The starting design is a helical minibinder of 77 residues, modelled against the Ras-associating domain of sorting nexin-17 from Rattus norvegicus.

Target sequence: EEVSLEVLLSDGQKVLVNVLTSDQTEDVLEAVAAKLDLPDDLIGYFSLFLVREKEDGAFSFVRKLQEFELPYVSVTSLRSQEYKIVLRKSYW

Starting binder sequence: SEYEAFTRFLKYNALRLKDPRGPVGNLLIDIHIDAKVNPEKYASEGNQEKVVARIRQFPPSESNDMLQKIAEYRAQQ

All structures and effects on binding described here are computational predictions, and none has been measured in the laboratory.

The binder sits on the target mainly through helix 2. Its I29 lies against target L42 and W92, and its I33 against target L9, L36, L38 and F46. Binder N26 hydrogen-bonds to target K89, D30 forms a salt bridge with the same lysine, and H32 hydrogen-bonds to the backbone of target L36 and D37. From helix 1, binder K11 pairs with target D37, while R21 in the following loop rests on target Y45. All mutations are in the binder, and the parent sequence is the best design at each stage.

The double mutant N26S/K36R, in helix 2, is slightly superior to the starting design by the score. Serine preserves the hydrogen bonds to target K89 and the contact with W92, although it no longer packs against the lysine. Arginine at position 36 lies against target D37 instead of L36, placing its positive charge by an acidic residue. Neither mutation can be credited alone, and both enter the parent sequence.

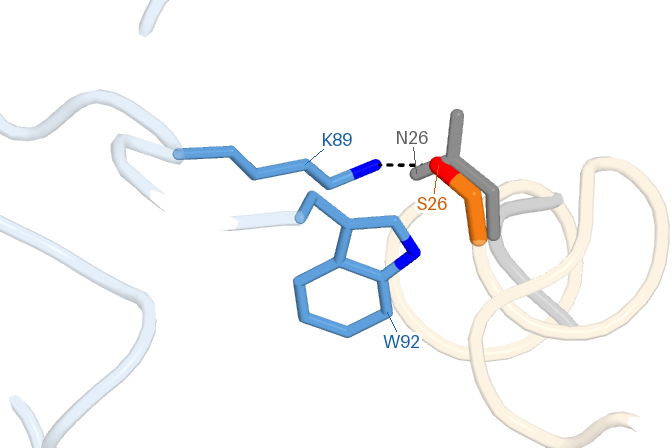
N26S with target K89 and W92, showing the old side chain in gray, the new one in orange and target residues in blue. Here and below, any dashes link polar atoms that lie close in one sampled model; the discussion ignores those that don't recur across predictions.

A14L, in helix 1, gives a much higher predicted affinity. Alanine makes no consistent contact with the target, whereas leucine reaches target L42. Binder P20 also settles against target L42 and Y45, while some contacts lapse, including that of binder L15 with L42. The larger nonpolar side chain probably fills space beside a hydrophobic patch that alanine leaves uncovered. A14L is carried forward.

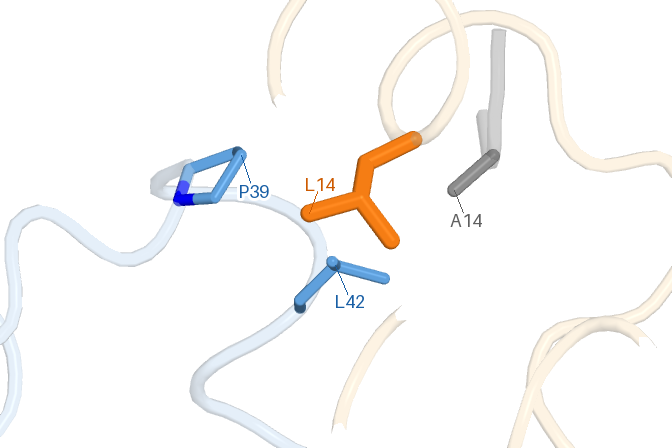
A14L with target P39 and L42.

S26Q is computed to be slightly unfavorable. This helix 2 position gives up its hydrogen bonds to target K89 and instead leans on target W92. Glutamine can form hydrogen bonds, but may be too long to make those available to serine and asparagine here. The parent sequence keeps S26.

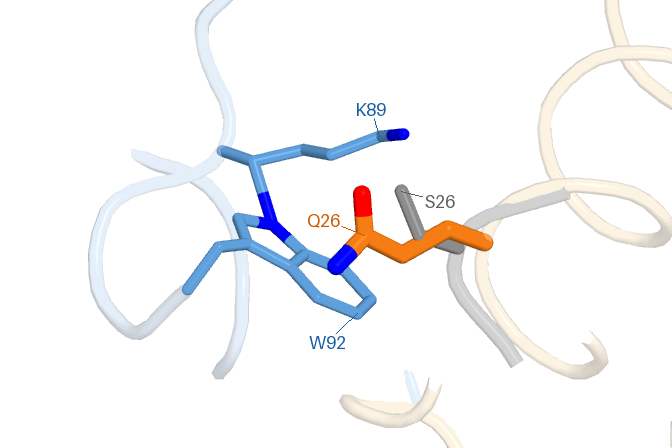
S26Q with target K89 and W92.

R56K, in helix 3, is predicted to stabilize the complex. Neither arginine nor lysine touches the target consistently, so the contacts do not explain the gain. The mutation is retained.

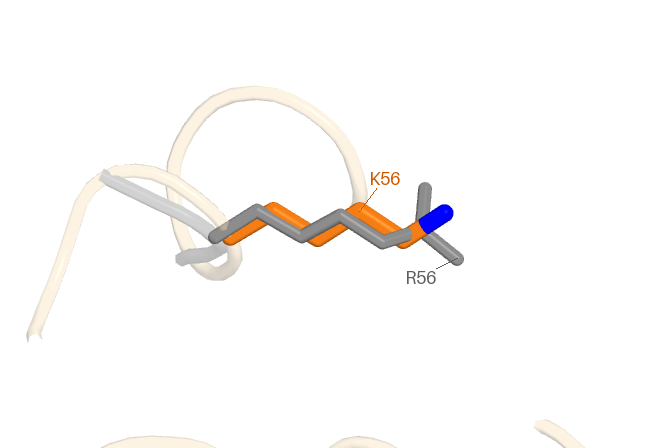
R56K, with no target residue near enough to be drawn.

The mutant L14M/I29Y is far inferior by the score. In the parent sequence, L14 covers target P39 and L42, and I29 covers target L42 and F46. The mutant cannot be placed reliably on the target, so its contacts are unknown. A bulky, partly polar tyrosine may not fit the space occupied by isoleucine, and flexible methionine may pack less well than leucine, but the effects are not separated. Both mutations are discarded.

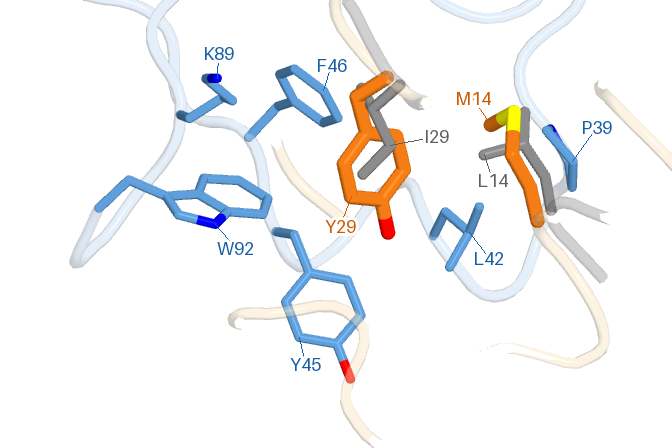
L14M and I29Y with target P39, L42, Y45, F46, K89 and W92.

Predicted affinity is lower with R21Y, in the loop between helices 1 and 2. Arginine rests on target Y45 and Y91. Tyrosine keeps both contacts, adds packing against target S90 and W92, and hydrogen-bonds to W92 and the S90 backbone. The contacts offer no clear reason for the decline, which shows that a more extensive interface need not be favored. R21 stays.

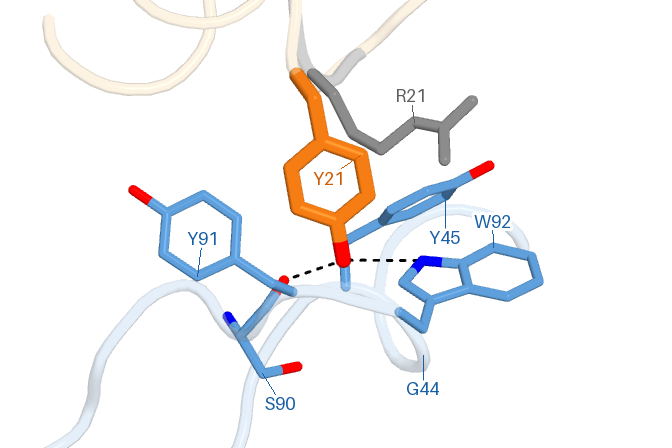
R21Y with target G44, Y45, S90, Y91 and W92.

Together, N13L in helix 1 and M66I in helix 4 are computed to be slightly favorable. Neither position engages the target steadily before or after mutation. An effect on the binder's own fold is possible, since leucine generally suits a helix better than asparagine, but the contribution of each change is unknown. Both join the parent sequence.

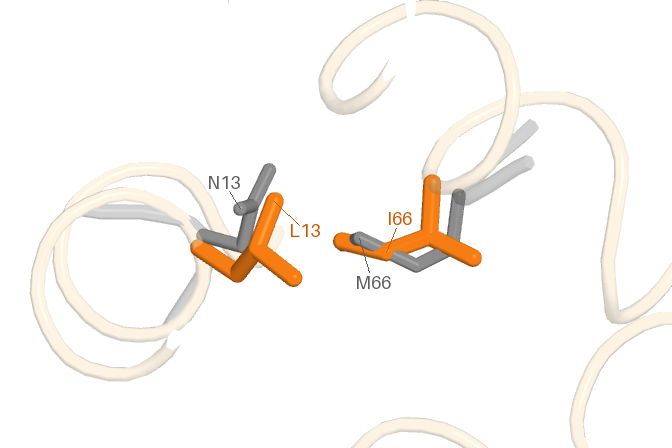
N13L and M66I, with no target residue close enough to appear.

I55L in helix 3 with S61E in helix 4 leaves predicted affinity essentially unchanged. The old and new side chains all lack persistent target contacts. Elsewhere, binder I29 gains contact with target W92 and binder H32 packs against target D37, without evident benefit. The pair is not adopted.

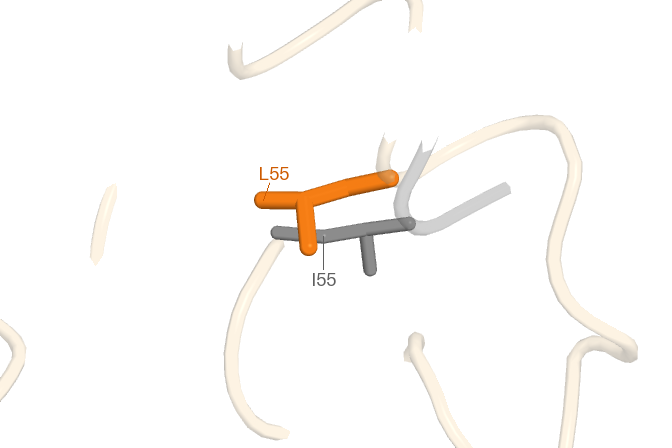
I55L, with no target residue within drawing range.

S26W is predicted to destabilize the complex. Tryptophan spreads over target Y45, F46, K89 and Y91 and hydrogen-bonds to Y91, but the hydrogen bonds from serine to target K89 disappear. Glutamine loses the same bonds, which suggests that this polar interaction is worth more than the added surface of a large side chain. Serine again remains.

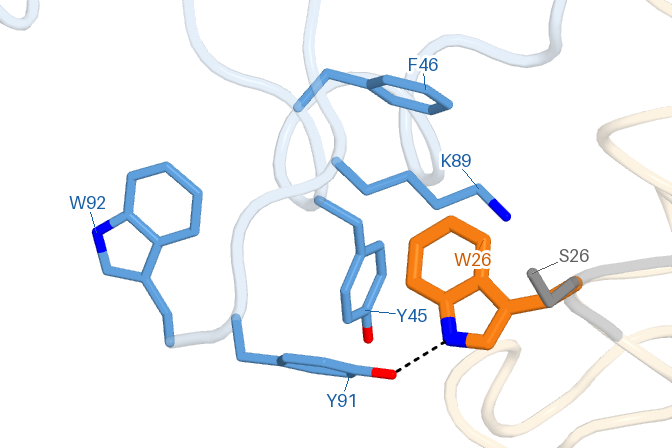
S26W with target Y45, F46, K89, Y91 and W92.

The combination of R21L in the loop and V37Q at the end of helix 2 is inferior by the score. Leucine keeps arginine's contacts with target Y45 and Y91 and adds K89. Where valine touches only target Q13, glutamine also reaches L9 and L36 and hydrogen-bonds to the K14 backbone. Meanwhile, binder I33 loses target F46. That loss or the removal of arginine might outweigh the additions, and neither mutation is kept.

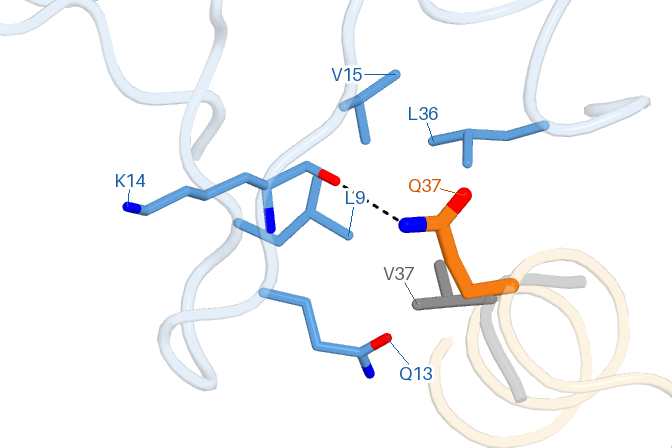
V37Q with target L9, Q13, K14, V15 and L36.

For K11G/D30A, predicted affinity is much lower. The salt bridges from binder K11 to target D37 and from binder D30 to target K89 both vanish, and neither new residue makes a steady contact in their place. Binder R21, I33 and V37 also lose packing against target Y91, F46 and Q13, respectively. The charge pairs plausibly hold helices 1 and 2 in register, and glycine may additionally weaken helix 1, although the cost cannot be divided between the mutations. The parent sequence is unchanged.

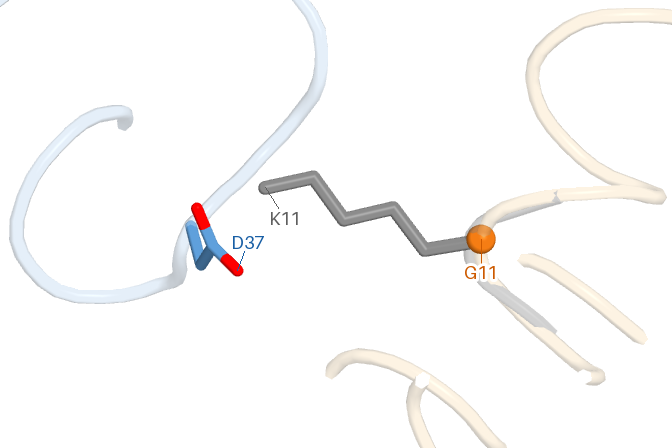
K11G with target D37.

N47L, in helix 3, is computed to be neutral. Neither side chain has a lasting contact with the target. Contacts that appear elsewhere, such as binder K11 against target P39, bring no net advantage, and the mutation is not carried forward.

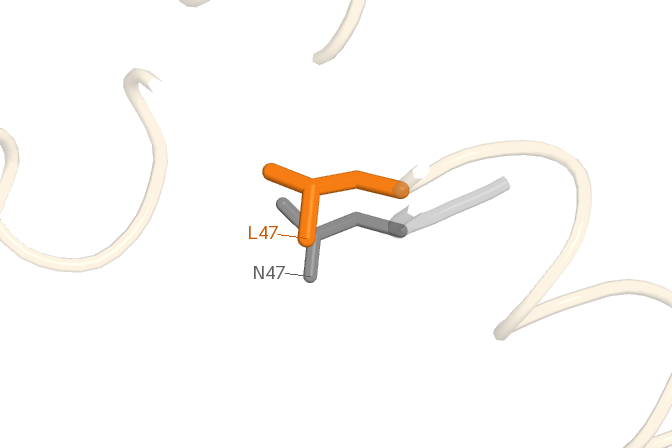
N47L, with no target residue near enough to show.

R36N is about equal to the parent sequence by the score. Arginine lies along target L36 and D37, whereas asparagine touches L36 and hydrogen-bonds to its backbone. One interaction may compensate for the other, so a positive charge appears dispensable at this helix 2 position. R36 is kept.

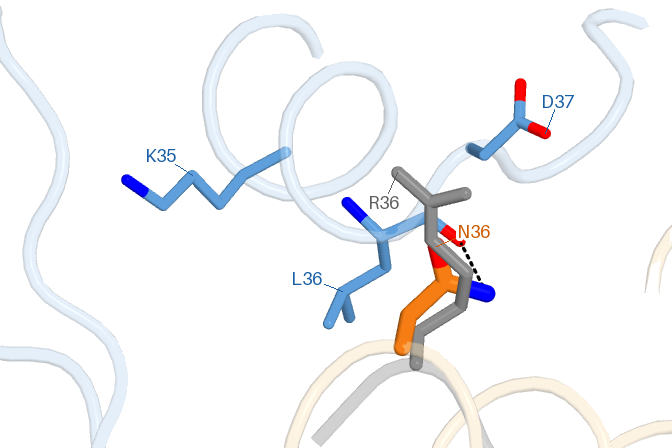
R36N with target K35, L36 and D37.

The mutant P20L/I33V is predicted to destabilize the complex greatly. In the loop, leucine still contacts target L42 and Y45 but lacks the backbone hydrogen bond that proline makes to target Y91. In helix 2, the shorter valine keeps target L36 but no longer reaches F46. Binder L14, R21 and I29 also lose target P39, Y45 and L42, respectively. A less rigid loop, an underfilled hydrophobic site or both could account for this loosening. Neither mutation is retained.

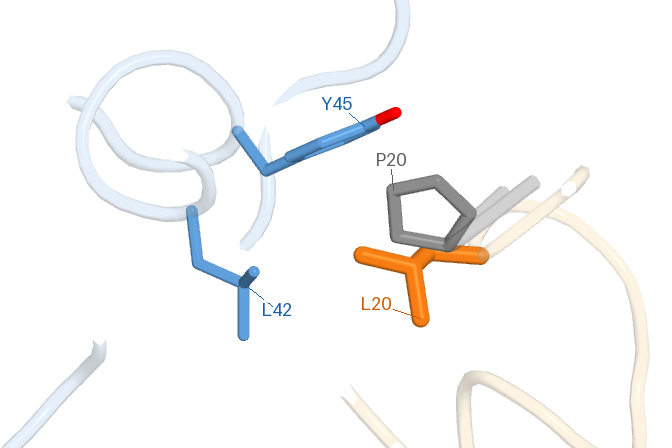
P20L with target L42 and Y45.

With G22S, predicted affinity is slightly higher. This loop position has no stable target contact with either residue, and neighboring binder R21 loses its contact with target Y91, so the interface does not explain the gain. Serine may restrict a loop that glycine leaves flexible. G22S enters the parent sequence.

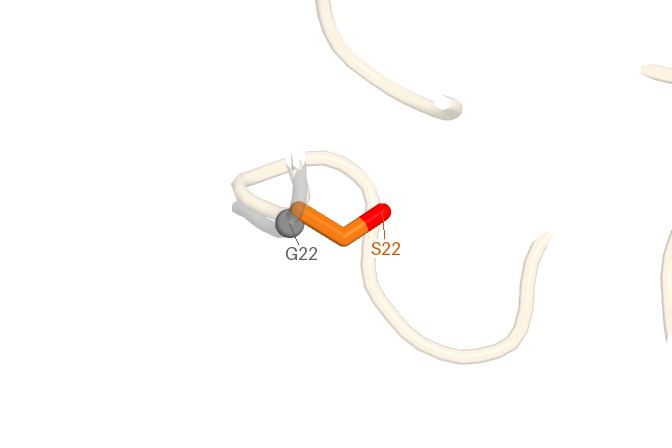
G22S, with no target residue close enough to be drawn.

V37T makes no appreciable difference to predicted affinity. Valine packs against target Q13, while the similarly sized threonine hydrogen-bonds to it and touches target L9. Contacts shift elsewhere too, including loss of a salt bridge that binder R36 makes with target D37 in the parent sequence. This end of helix 2 seems to accept either small branched residue, and V37 remains.

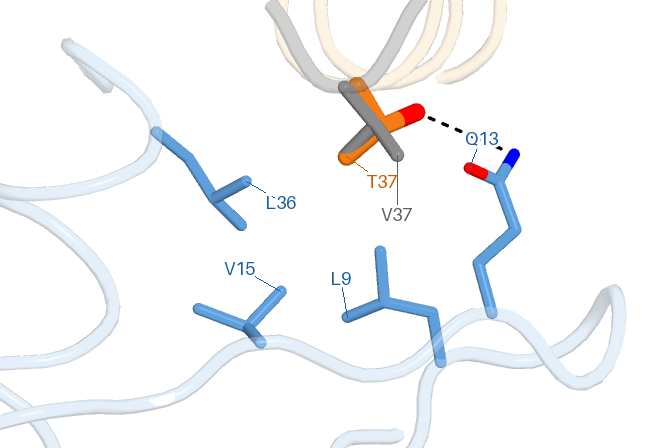
V37T with target L9, Q13, V15 and L36.

I29W/R36I, in helix 2, is computed to be strongly unfavorable. Tryptophan keeps target L42 but trades F46 for L38 and P39, and binder L14 loses both P39 and L42. Isoleucine at position 36 still touches target L36 and D37 but cannot form the salt bridge. The large ring may displace L14, which would agree with the poor result of the mutant containing I29Y, though neither aromatic substitution is tested alone. Both mutations are rejected.

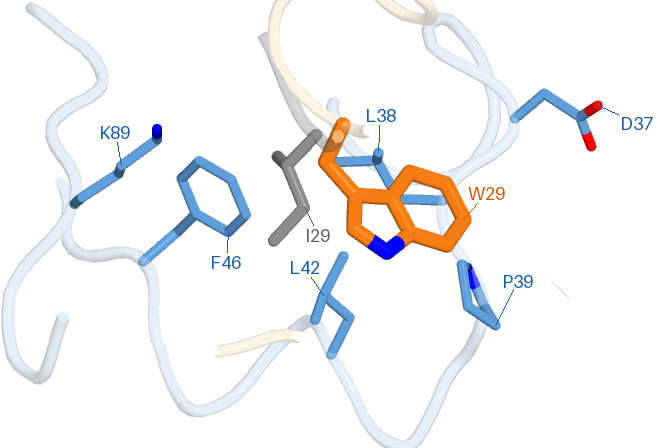
I29W with target D37, L38, P39, L42, F46 and K89.

The best design overall is the parent sequence established by G22S. It carries N13L, A14L, G22S, N26S, K36R, R56K and M66I, is far superior to the starting design by the score, and has a confidently predicted interface.

Final binder sequence: SEYEAFTRFLKYLLLRLKDPRSPVGSLLIDIHIDARVNPEKYASEGNQEKVVARIKQFPPSESNDILQKIAEYRAQQ

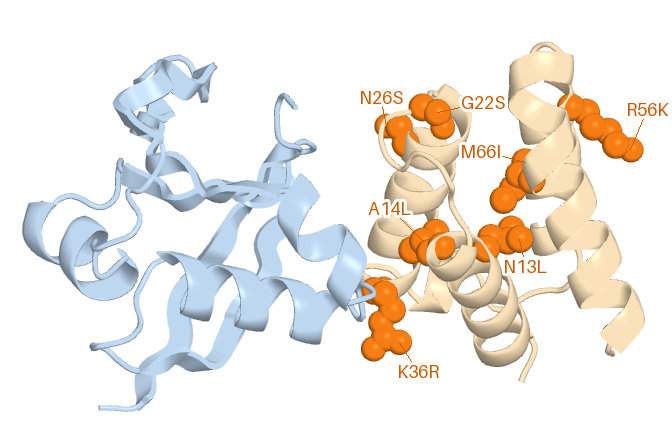
The final complex, with the target in pale blue, the binder in pale orange and side chains that differ from the starting design as orange spheres.

For this target, the predictions favor an aliphatic core, with binder L14 on target P39 and L42, binder I29 on target L42 and F46, and binder I33 on target L36, L38 and F46. Leucine at position 14 has the clearest support, giving the largest computed gain on its own. Around this core, the favored design pairs binder K11 with target D37 and holds target K89 with both an aspartate at position 30 and a small hydrogen-bonding residue at position 26. Binder P20 and R21 cover target Y45 from the loop. Binder H32 and N38 add hydrogen bonds, but their importance is untested. Binder positions 36 and 37 tolerate asparagine and threonine, respectively, and changes outside the contact surface, such as R56K and G22S, can also raise predicted affinity.

The predictions disfavor long or bulky residues at binder position 26 and tyrosine in place of R21, even when these add contacts. On the less direct evidence of double mutants, they also argue against aromatic residues at position 29, removing the K11 and D30 salt bridges together, and shortening I33 while replacing the loop proline.